# Designing a nanobody against a bacterial cupin type-2 domain-containing protein

Target sequence: MLTKVNVVNEVNALGQLFVYKKIARLNEHVLSVVQVENRTLDFHVHDLSDELFYVIEGSFELETKEGLTKVNQGEFIIVPRNTPHRPVVGKLTKFLMIELEGTLNKENSGDLYED

Starting nanobody (VHH), numbered sequentially along the chain: QVQLVESGGGLVQPGGSLRLSCVDSRSILRRYTNNWYRQAPGKERELVAALLTTGGTYYADSVKGRFTISRDNAKNTVYLQMRDLKPEDTAVYYCNLQGGGPFGESPWGQGTQVTVSS

This is the structural model for those sequences.
Amino acid sequence: MLTKVNVVNEVNALGQLFVYKKIARLNEHVLSVVQVENRTLDFHVHDLSDELFYVIEGSFELETKEGLTKVNQGEFIIVPRNTPHRPVVGKLTKFLMIELEGTLNKENSGDLYED
Amino acid sequence: QVQLVESGGGLVQPGGSLRLSCVDSRSILRRYTNNWYRQAPGKERELVAALLTTGGTYYADSVKGRFTISRDNAKNTVYLQMRDLKPEDTAVYYCNLQGGGPFGESPWGQGTQVTVSS
């Protein structure tokens, strides 16, 4: 039996900022929703997974050494592995994230100590 | 809870060397990217070096060739060896562990001060 997922409903039902919720798995990839407001991350780099940031609602900028790229609602950007980057988020932005399983911590929440 | 403790900072003359240490009490260094960041007063925190989960390394252009990141798993310690230090390397240096999730919480310690002046 196939089960459909409404991504907008999933992200709108989140009760917290900054906490990922897994909504699906596609082969080795995990699909998650998260909402973020008023956060500029430190630059970071990872070597195992590309990361896809899809903007469900709002907008953000992705910064690399080549500058800032604005990503608006309905658009996505893929950050290749081994690319130093940081997201810059002002107003509330709702994301669908896609990356290889194991890229997040054990709970895919970003919390380093849930293992 | 995470306890990352940086040490090894100090005052050094231009051209000098320091080795910073970061000790992780939970023995999880090899599971994550191990980062060194620095922050000068009034500036944004910048990524200086990373020891990636594959064993690869990353260095910011401003420190490449002068800084070396390494890890001793038996001591749960990641190091930043700094050589040929310059006044612009003056900053508070922080270690940090990074999983794959950019939006999750990652607490910061107090850091260790490095001051390069004559």

All structures and binding changes here are computed, not measured, and reflect how a prediction model rates each variant's interface.

## 1. F to V at position 103

The mutant with F to V at position 103, in CDR3, is predicted to bind far less strongly than the starting design. That design remains the template, meaning the best so far and the basis for the next mutant.

The binder's F103 sits in a hydrophobic pocket formed by target Y20, V34, V36, L41, F53, P87, F95 and M97, and its backbone hydrogen-bonds to target R39. With valine, the model cannot place the binder with confidence, so there are no reliable new contacts to inspect. Valine is also hydrophobic, but it is probably too short to fill the space left by the ring.

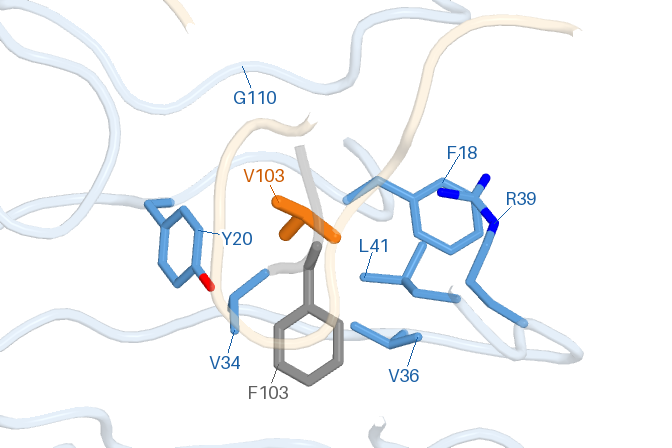
Position 103 changes from F (old side chain, gray) to V (new side chain, orange), with target residues including Y20, V34, V36 and L41 in blue. These views use one predicted model apiece and draw its polar contacts as dashes; the text counts only contacts that most of the models share.

## 2. G to K at position 101 and G to A at position 104

With two CDR3 substitutions, G to K at position 101 and G to A at position 104, predicted affinity improves. This mutant becomes the template.

Both glycines only graze the target. The binder's new K101 rests against target Y20 and G110, while A104 remains in light contact with F18 and Y20. The binder's F103 loses its contact with target M97. Lysine's long hydrocarbon stem may supply useful packing, and replacing glycines may reduce the loop's flexibility. Because the substitutions arrive together, neither can be given the credit.

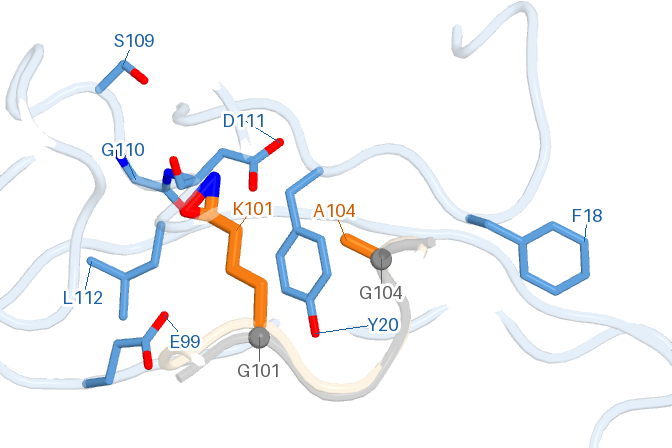
G to K at position 101 and G to A at position 104, shown with target F18, Y20 and G110.

## 3. Y to R at position 58

The mutant with Y to R at position 58, in CDR2, is predicted to be a much weaker binder than the template, which is kept.

The binder's Y58 lies against target V45 and P84, a nonpolar patch well suited to a flat aromatic ring. The arginine version has no dependable modelled arrangement on the target. A flexible, charged side chain is probably a poor cover for this surface.

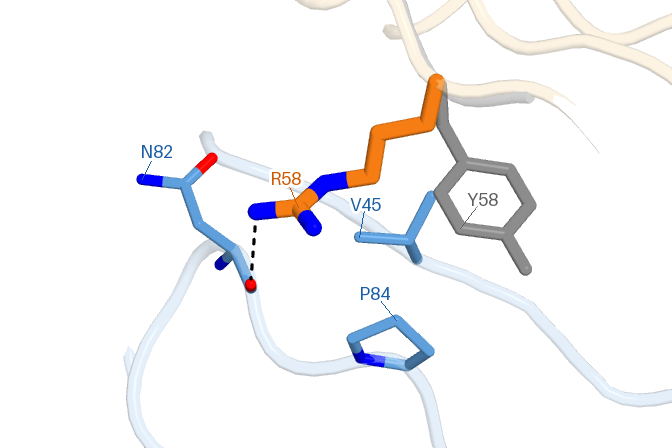
Y to R at position 58, shown with target V45, N82 and P84.

## 4. F to W at position 103

The binder bearing F to W at position 103 is expected to engage the target about as tightly as the template does. The template keeps phenylalanine.

In this template, F103 also reaches target V89, and its backbone hydrogen-bonds to both Y20 and R39. Tryptophan preserves these bonds and all the pocket contacts, and adds packing against R39. Nearby, binder S106 gains a hydrogen bond to target Y113. The pocket appears to accept a larger aromatic group, although the extra contacts bring no clear benefit.

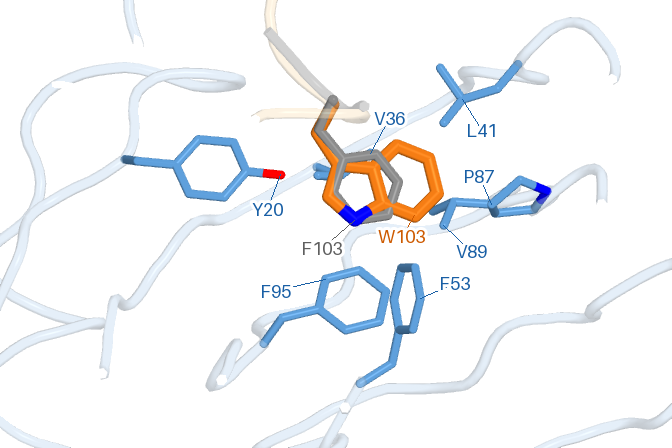
F to W at position 103, shown with target Y20, L41, F53, P87 and F95.

## 5. F to I at position 103

Following F to I at position 103, predicted binding is reduced, and the template stands.

Isoleucine still contacts target Y20, V34, V36, L41 and F95, and picks up F18. However, it no longer reaches F53, P87 or V89, and the backbone hydrogen bonds to Y20 and R39 disappear. Binder T53 also loses contact with target L48. Taken with valine and tryptophan, this suggests that the pocket needs the reach and breadth of an aromatic ring as well as hydrophobicity.

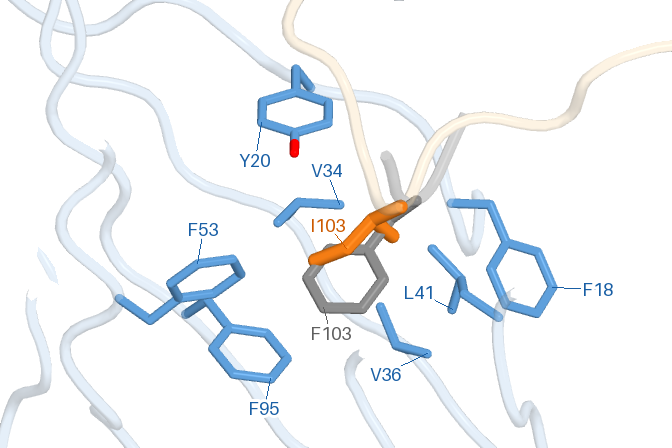
F to I at position 103, shown with target F18, Y20, V34, V36, F53 and F95.

## 6. L to R at position 52

It seems from the prediction that L to R at position 52, in CDR2, makes the binder hold the target far less strongly. The template is unchanged.

The binder's L52 fits against target V45 and D47. An arginine beside an aspartate might look like a chance for a salt bridge, yet the model finds no convincing complex. Leucine's compact, nonpolar shape probably matters more here than matching the nearby charge.

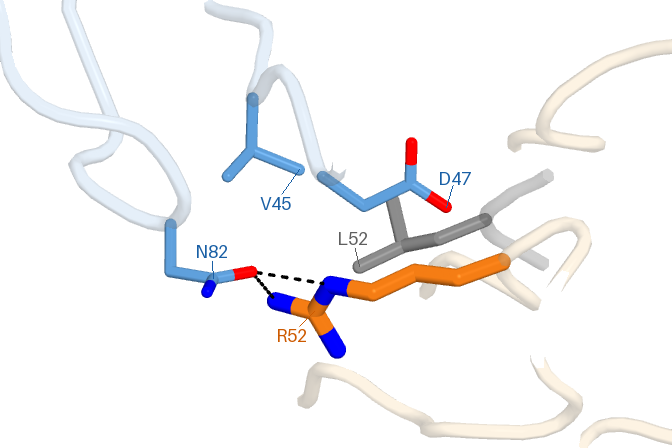
L to R at position 52, shown with target V45, D47 and N82.

## 7. K to R at position 101 and F to Y at position 103

For K to R at position 101 together with F to Y at position 103, computed affinity declines. Neither substitution is carried forward.

The binder shifts on the target. Its R101 forms a salt bridge with target E99, replacing lysine's packing against Y20 and G110, while Y103 only brushes Y20 and L41. Binder Y32 loses its hold on target L112, and L52 leaves V45, although T54 gains contact with L48.

Tyrosine's hydroxyl may be costly to bury in a nonpolar pocket, or arginine may draw the loop away. This mutant cannot separate the two explanations.

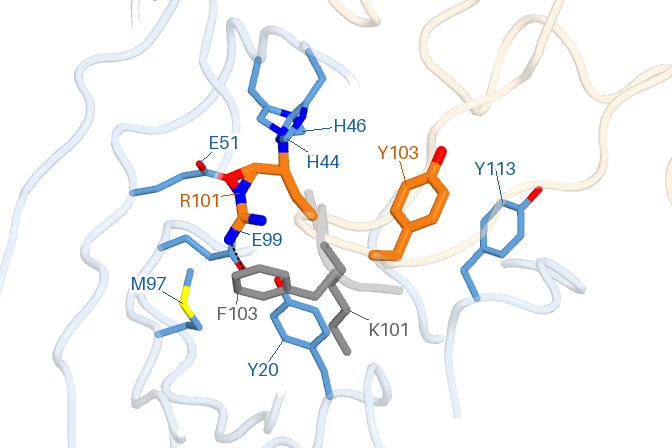
K to R at position 101 and F to Y at position 103, shown with target Y20, E51, M97 and E99.

## 8. G to R at position 100 and K to E at position 101

The mutant with G to R at position 100 and K to E at position 101 is predicted to be a stronger binder than the template. It takes over as the template, retaining A104.

The binder's G100 makes only glancing contact with the target, whereas R100 hydrogen-bonds to the backbone of target L100 and lies against G102. Binder E101 keeps the contact with Y20 and exchanges G110 for L104. In the framework, W108 loses its packing against target D42.

Position 101 has reversed its charge, so a positive residue is evidently not required there. Lysine and glutamate may both serve by laying their stems against Y20. The gain belongs to the pair of substitutions, since neither is tested alone.

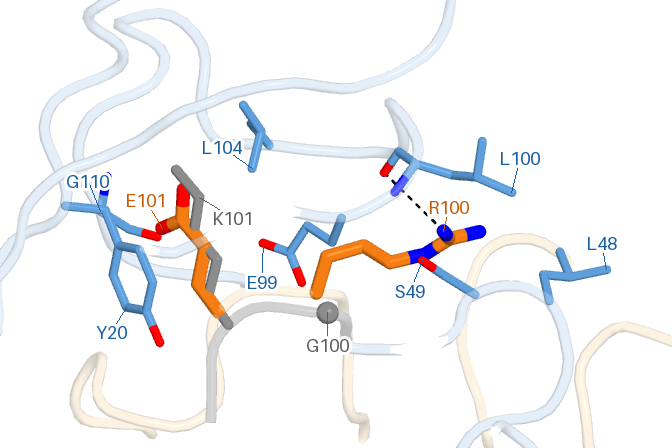
G to R at position 100 and K to E at position 101, shown with target Y20, L100, L104 and G110.

## 9. R to F at position 31 and G to A at position 99

The binder bearing R to F at position 31, in CDR1, and G to A at position 99, in CDR3, is modelled to engage the target less tightly. The template is retained.

The binder's R31 forms a salt bridge with target D115, while phenylalanine finds no lasting contact. At position 99, glycine has no stable partner and alanine just grazes target L112. Binder W108 regains its contact with D42. The lost charge pair is a plausible cause of the decline, though removing a glycine could also disturb CDR3.

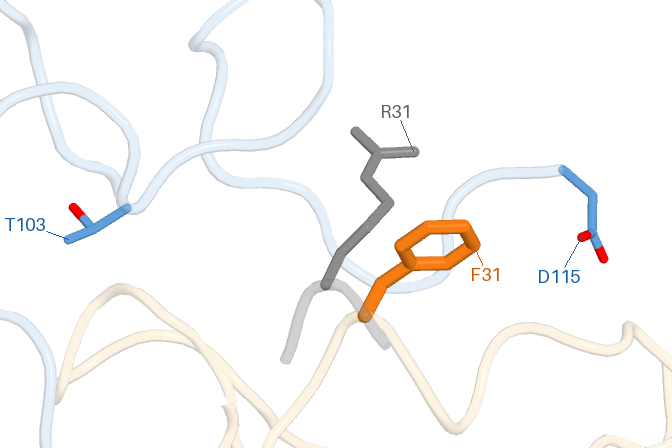
R to F at position 31, shown with target T103 and D115.

## 10. L to V at position 52

Following L to V at position 52, predicted binding weakens, so leucine stays in the template.

Valine keeps the contact with target D47 but loses V45. Elsewhere, binder T33 gains a hydrogen bond to the V45 backbone, and W108 again meets target D42, but these do not compensate. With one carbon fewer than leucine, valine appears too short to span the site.

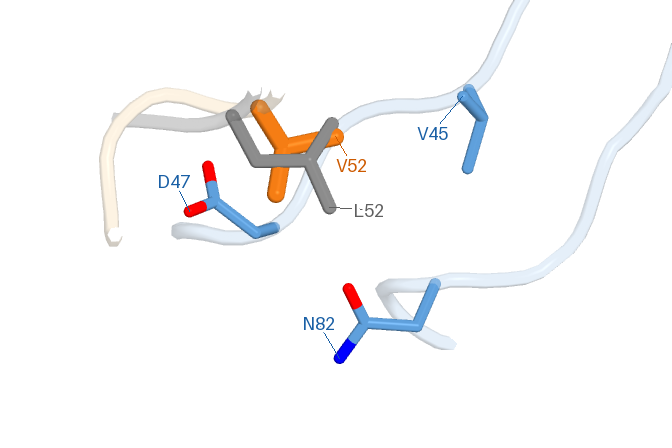
L to V at position 52, shown with target V45, D47 and N82.

## 11. L to I at position 52 and N to L at position 96

The mutant with L to I at position 52 and N to L at position 96, in CDR3, is predicted to bind far less strongly than the template. Both substitutions are dropped.

In the template, binder L52 touches target V45 and D47, and N96 has no persistent target contact. The mutant cannot be positioned reliably, so contacts do not explain the result. Isoleucine branches closer to the backbone than leucine and may fit poorly, but L96 could equally upset the base of CDR3.

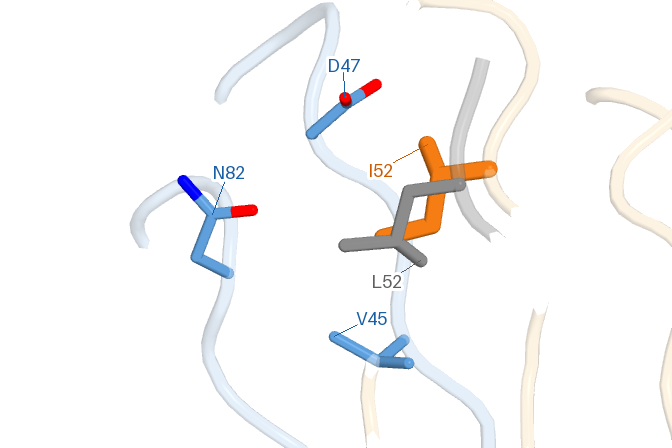
L to I at position 52, shown with target V45, D47 and N82.

## 12. E to H at position 105

For E to H at position 105, in CDR3, predicted affinity falls sharply. The template stays as it is.

The binder's E105 forms a salt bridge with target R39. Histidine loses it and only skims L112, and the binder settles in a different position. Binder P102 gains contacts with target Y20, F53 and M97, while F103 loses V89. Histidine seems to remove a link to R39 without offering a useful replacement.

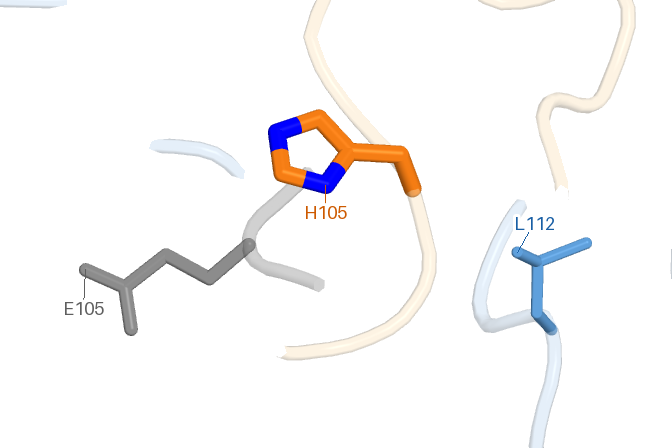
E to H at position 105, shown with target L112 and with the old binder laid onto the new pose.

## 13. L to R at position 52

Made on the template that now carries R100 and E101, L to R at position 52 gives a much weaker predicted binder. The template is kept.

As in mutant 6, replacing the leucine that lies against target V45 and D47 leaves no trustworthy model of the complex. The same result with two different CDR3 sequences suggests that the difficulty is local to this CDR2 site.

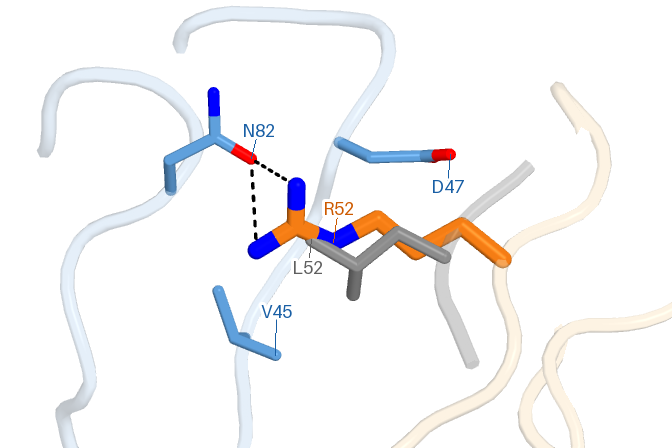
L to R at position 52, shown beside target V45, D47 and N82.

## 14. E to P at position 105

The binder bearing E to P at position 105 is predicted to engage the target more tightly than the template does, and it becomes the new template.

The salt bridge with target R39 is lost, but proline packs against F18 and R39, and the backbones of binder P102 and A104 gain hydrogen bonds to R39. Binder Y32 also bonds to the backbone of target E114. In exchange, F103 gives up its backbone bond to Y20 and its contact with V89, and T53 leaves L48.

Histidine and proline both remove the negative charge, with opposite outcomes, so the salt bridge alone cannot explain this position. Proline's rigid ring probably holds the loop in a shape that presents its backbone to R39.

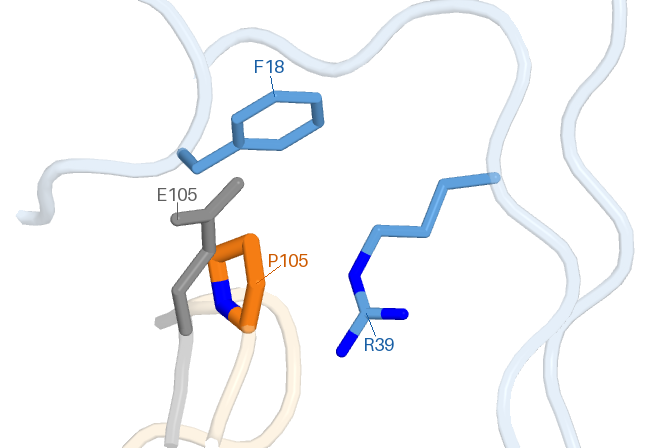
E to P at position 105, shown with target F18 and R39.

## 15. L to Y at position 52

Following L to Y at position 52, computed binding is reduced. The template keeps L52.

Tyrosine touches target V45 and D47 and adds H46. Binder T54 gains contact with target L48, and Q98 bonds to the V45 backbone. However, binder T53 loses its side-chain hydrogen bond to D47, and T54 loses both its backbone bond and its packing there. The larger ring probably displaces these threonines. A substitution can add contacts of its own while costing its neighbours more valuable ones.

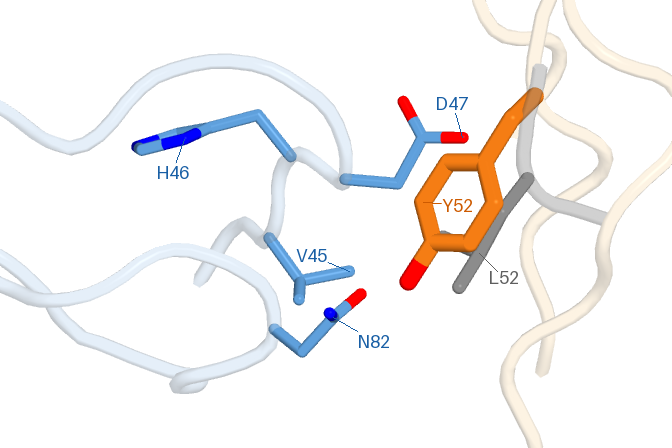
L to Y at position 52, shown with target V45, H46 and D47.

## 16. Y to D at position 58 and L to F at position 97

The mutant with Y to D at position 58 and L to F at position 97, in CDR3, is expected to bind far less strongly than the template, which stands.

Where binder Y58 covers target V45 and P84, aspartate makes only faint contact with them and with K65. Binder L97 packs against target Y113 and hydrogen-bonds to it through its backbone, whereas F97 merely brushes L112 and Y113. The links from binder P102, A104 and P105 to target R39 also vanish, and a few gains, including a restored bond from binder F103 to Y20, do not make up for the losses.

Either substitution could be responsible, although the result agrees with mutant 3 in suggesting that charge suits position 58 poorly.

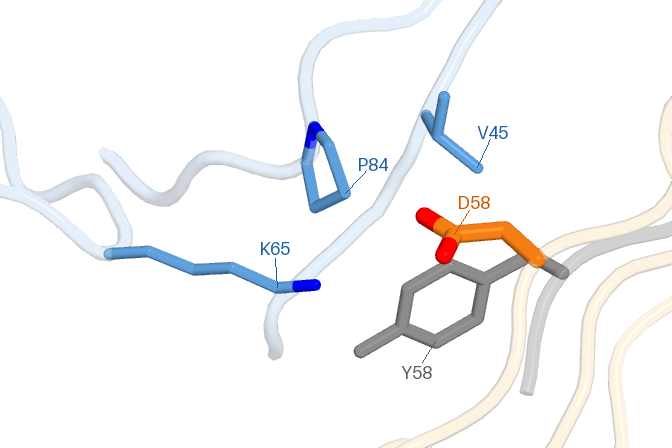
Y to D at position 58, shown with target V45, K65 and P84.

## 17. Y to M at position 32 and G to D at position 99

With Y to M at position 32, in CDR1, and G to D at position 99, predicted affinity is about the same as the template's. The template is retained.

The binder's Y32 rests on target Y113 and hydrogen-bonds to the backbone of Y113 and E114, while methionine only grazes N105 and L112. Position 99 makes light contacts as either residue. The binder shifts, so that its V2 and I28 leave target Y113 and its D61 loses a salt bridge with K65. Meanwhile, binder R100 gains a salt bridge with target E99, and the E101 backbone bonds to Y20. These gains may offset the losses.

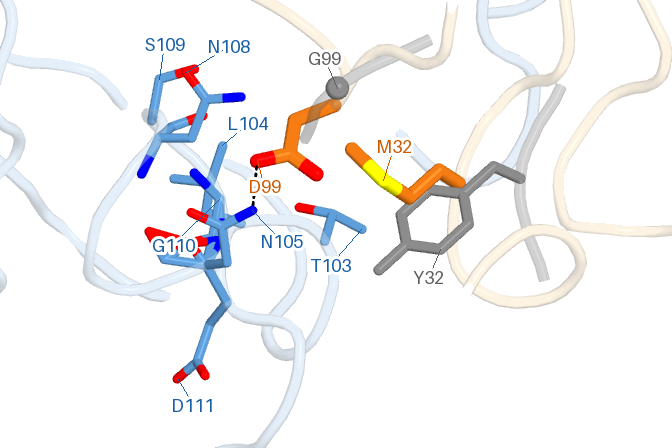
Y to M at position 32 and G to D at position 99, shown with target T103, L104, N105 and D111.

## The best design and what the target favors

The best design overall is mutant 14. It differs from the start only in CDR3, with G to R at position 100, G to E at position 101, G to A at position 104 and E to P at position 105. It is predicted to bind far better than the starting design, and its modelled interface is moderately confident.

Final sequence: QVQLVESGGGLVQPGGSLRLSCVDSRSILRRYTNNWYRQAPGKERELVAALLTTGGTYYADSVKGRFTISRDNAKNTVYLQMRDLKPEDTAVYYCNLQGREPFAPSPWGQGTQVTVSS

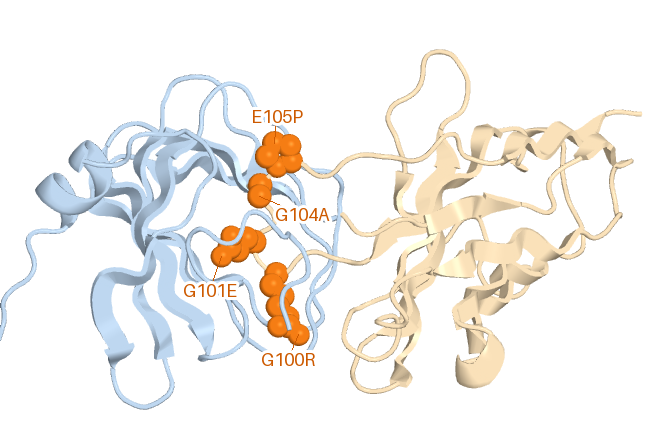
The whole final complex, with the target in pale blue, the binder in pale orange and the side chains that differ from the start as orange spheres.

The predictions favor a large, nonpolar aromatic residue at binder position 103, filling the pocket around target Y20, V34, V36, L41, F53, P87 and F95. Phenylalanine and tryptophan do about equally well. Around this anchor they favor a loop with fewer glycines: R100 and E101, introduced together, lie against target T103, L104, N105 and Y20, while P102, A104 and P105 gather around R39.

In CDR2, they favor leucine at position 52 against target V45 and D47, leaving T53 and T54 free to hydrogen-bond to D47, and tyrosine at position 58 over V45 and P84. Binder R31, paired with target D115, and L97, against Y113, also look worth keeping, though each is changed only alongside another substitution. The framework adds contacts that no mutant tests directly, including salt bridges from binder E44 to target R86 and from R45 to D42.

The predictions disfavor smaller aliphatic residues at position 103, shorter, bulkier or positively charged residues at position 52, charged residues at position 58, and histidine at position 105. Across these sites, they reward a side chain that fits its patch and preserves its neighbours' hydrogen bonds more than one that simply offers a complementary charge.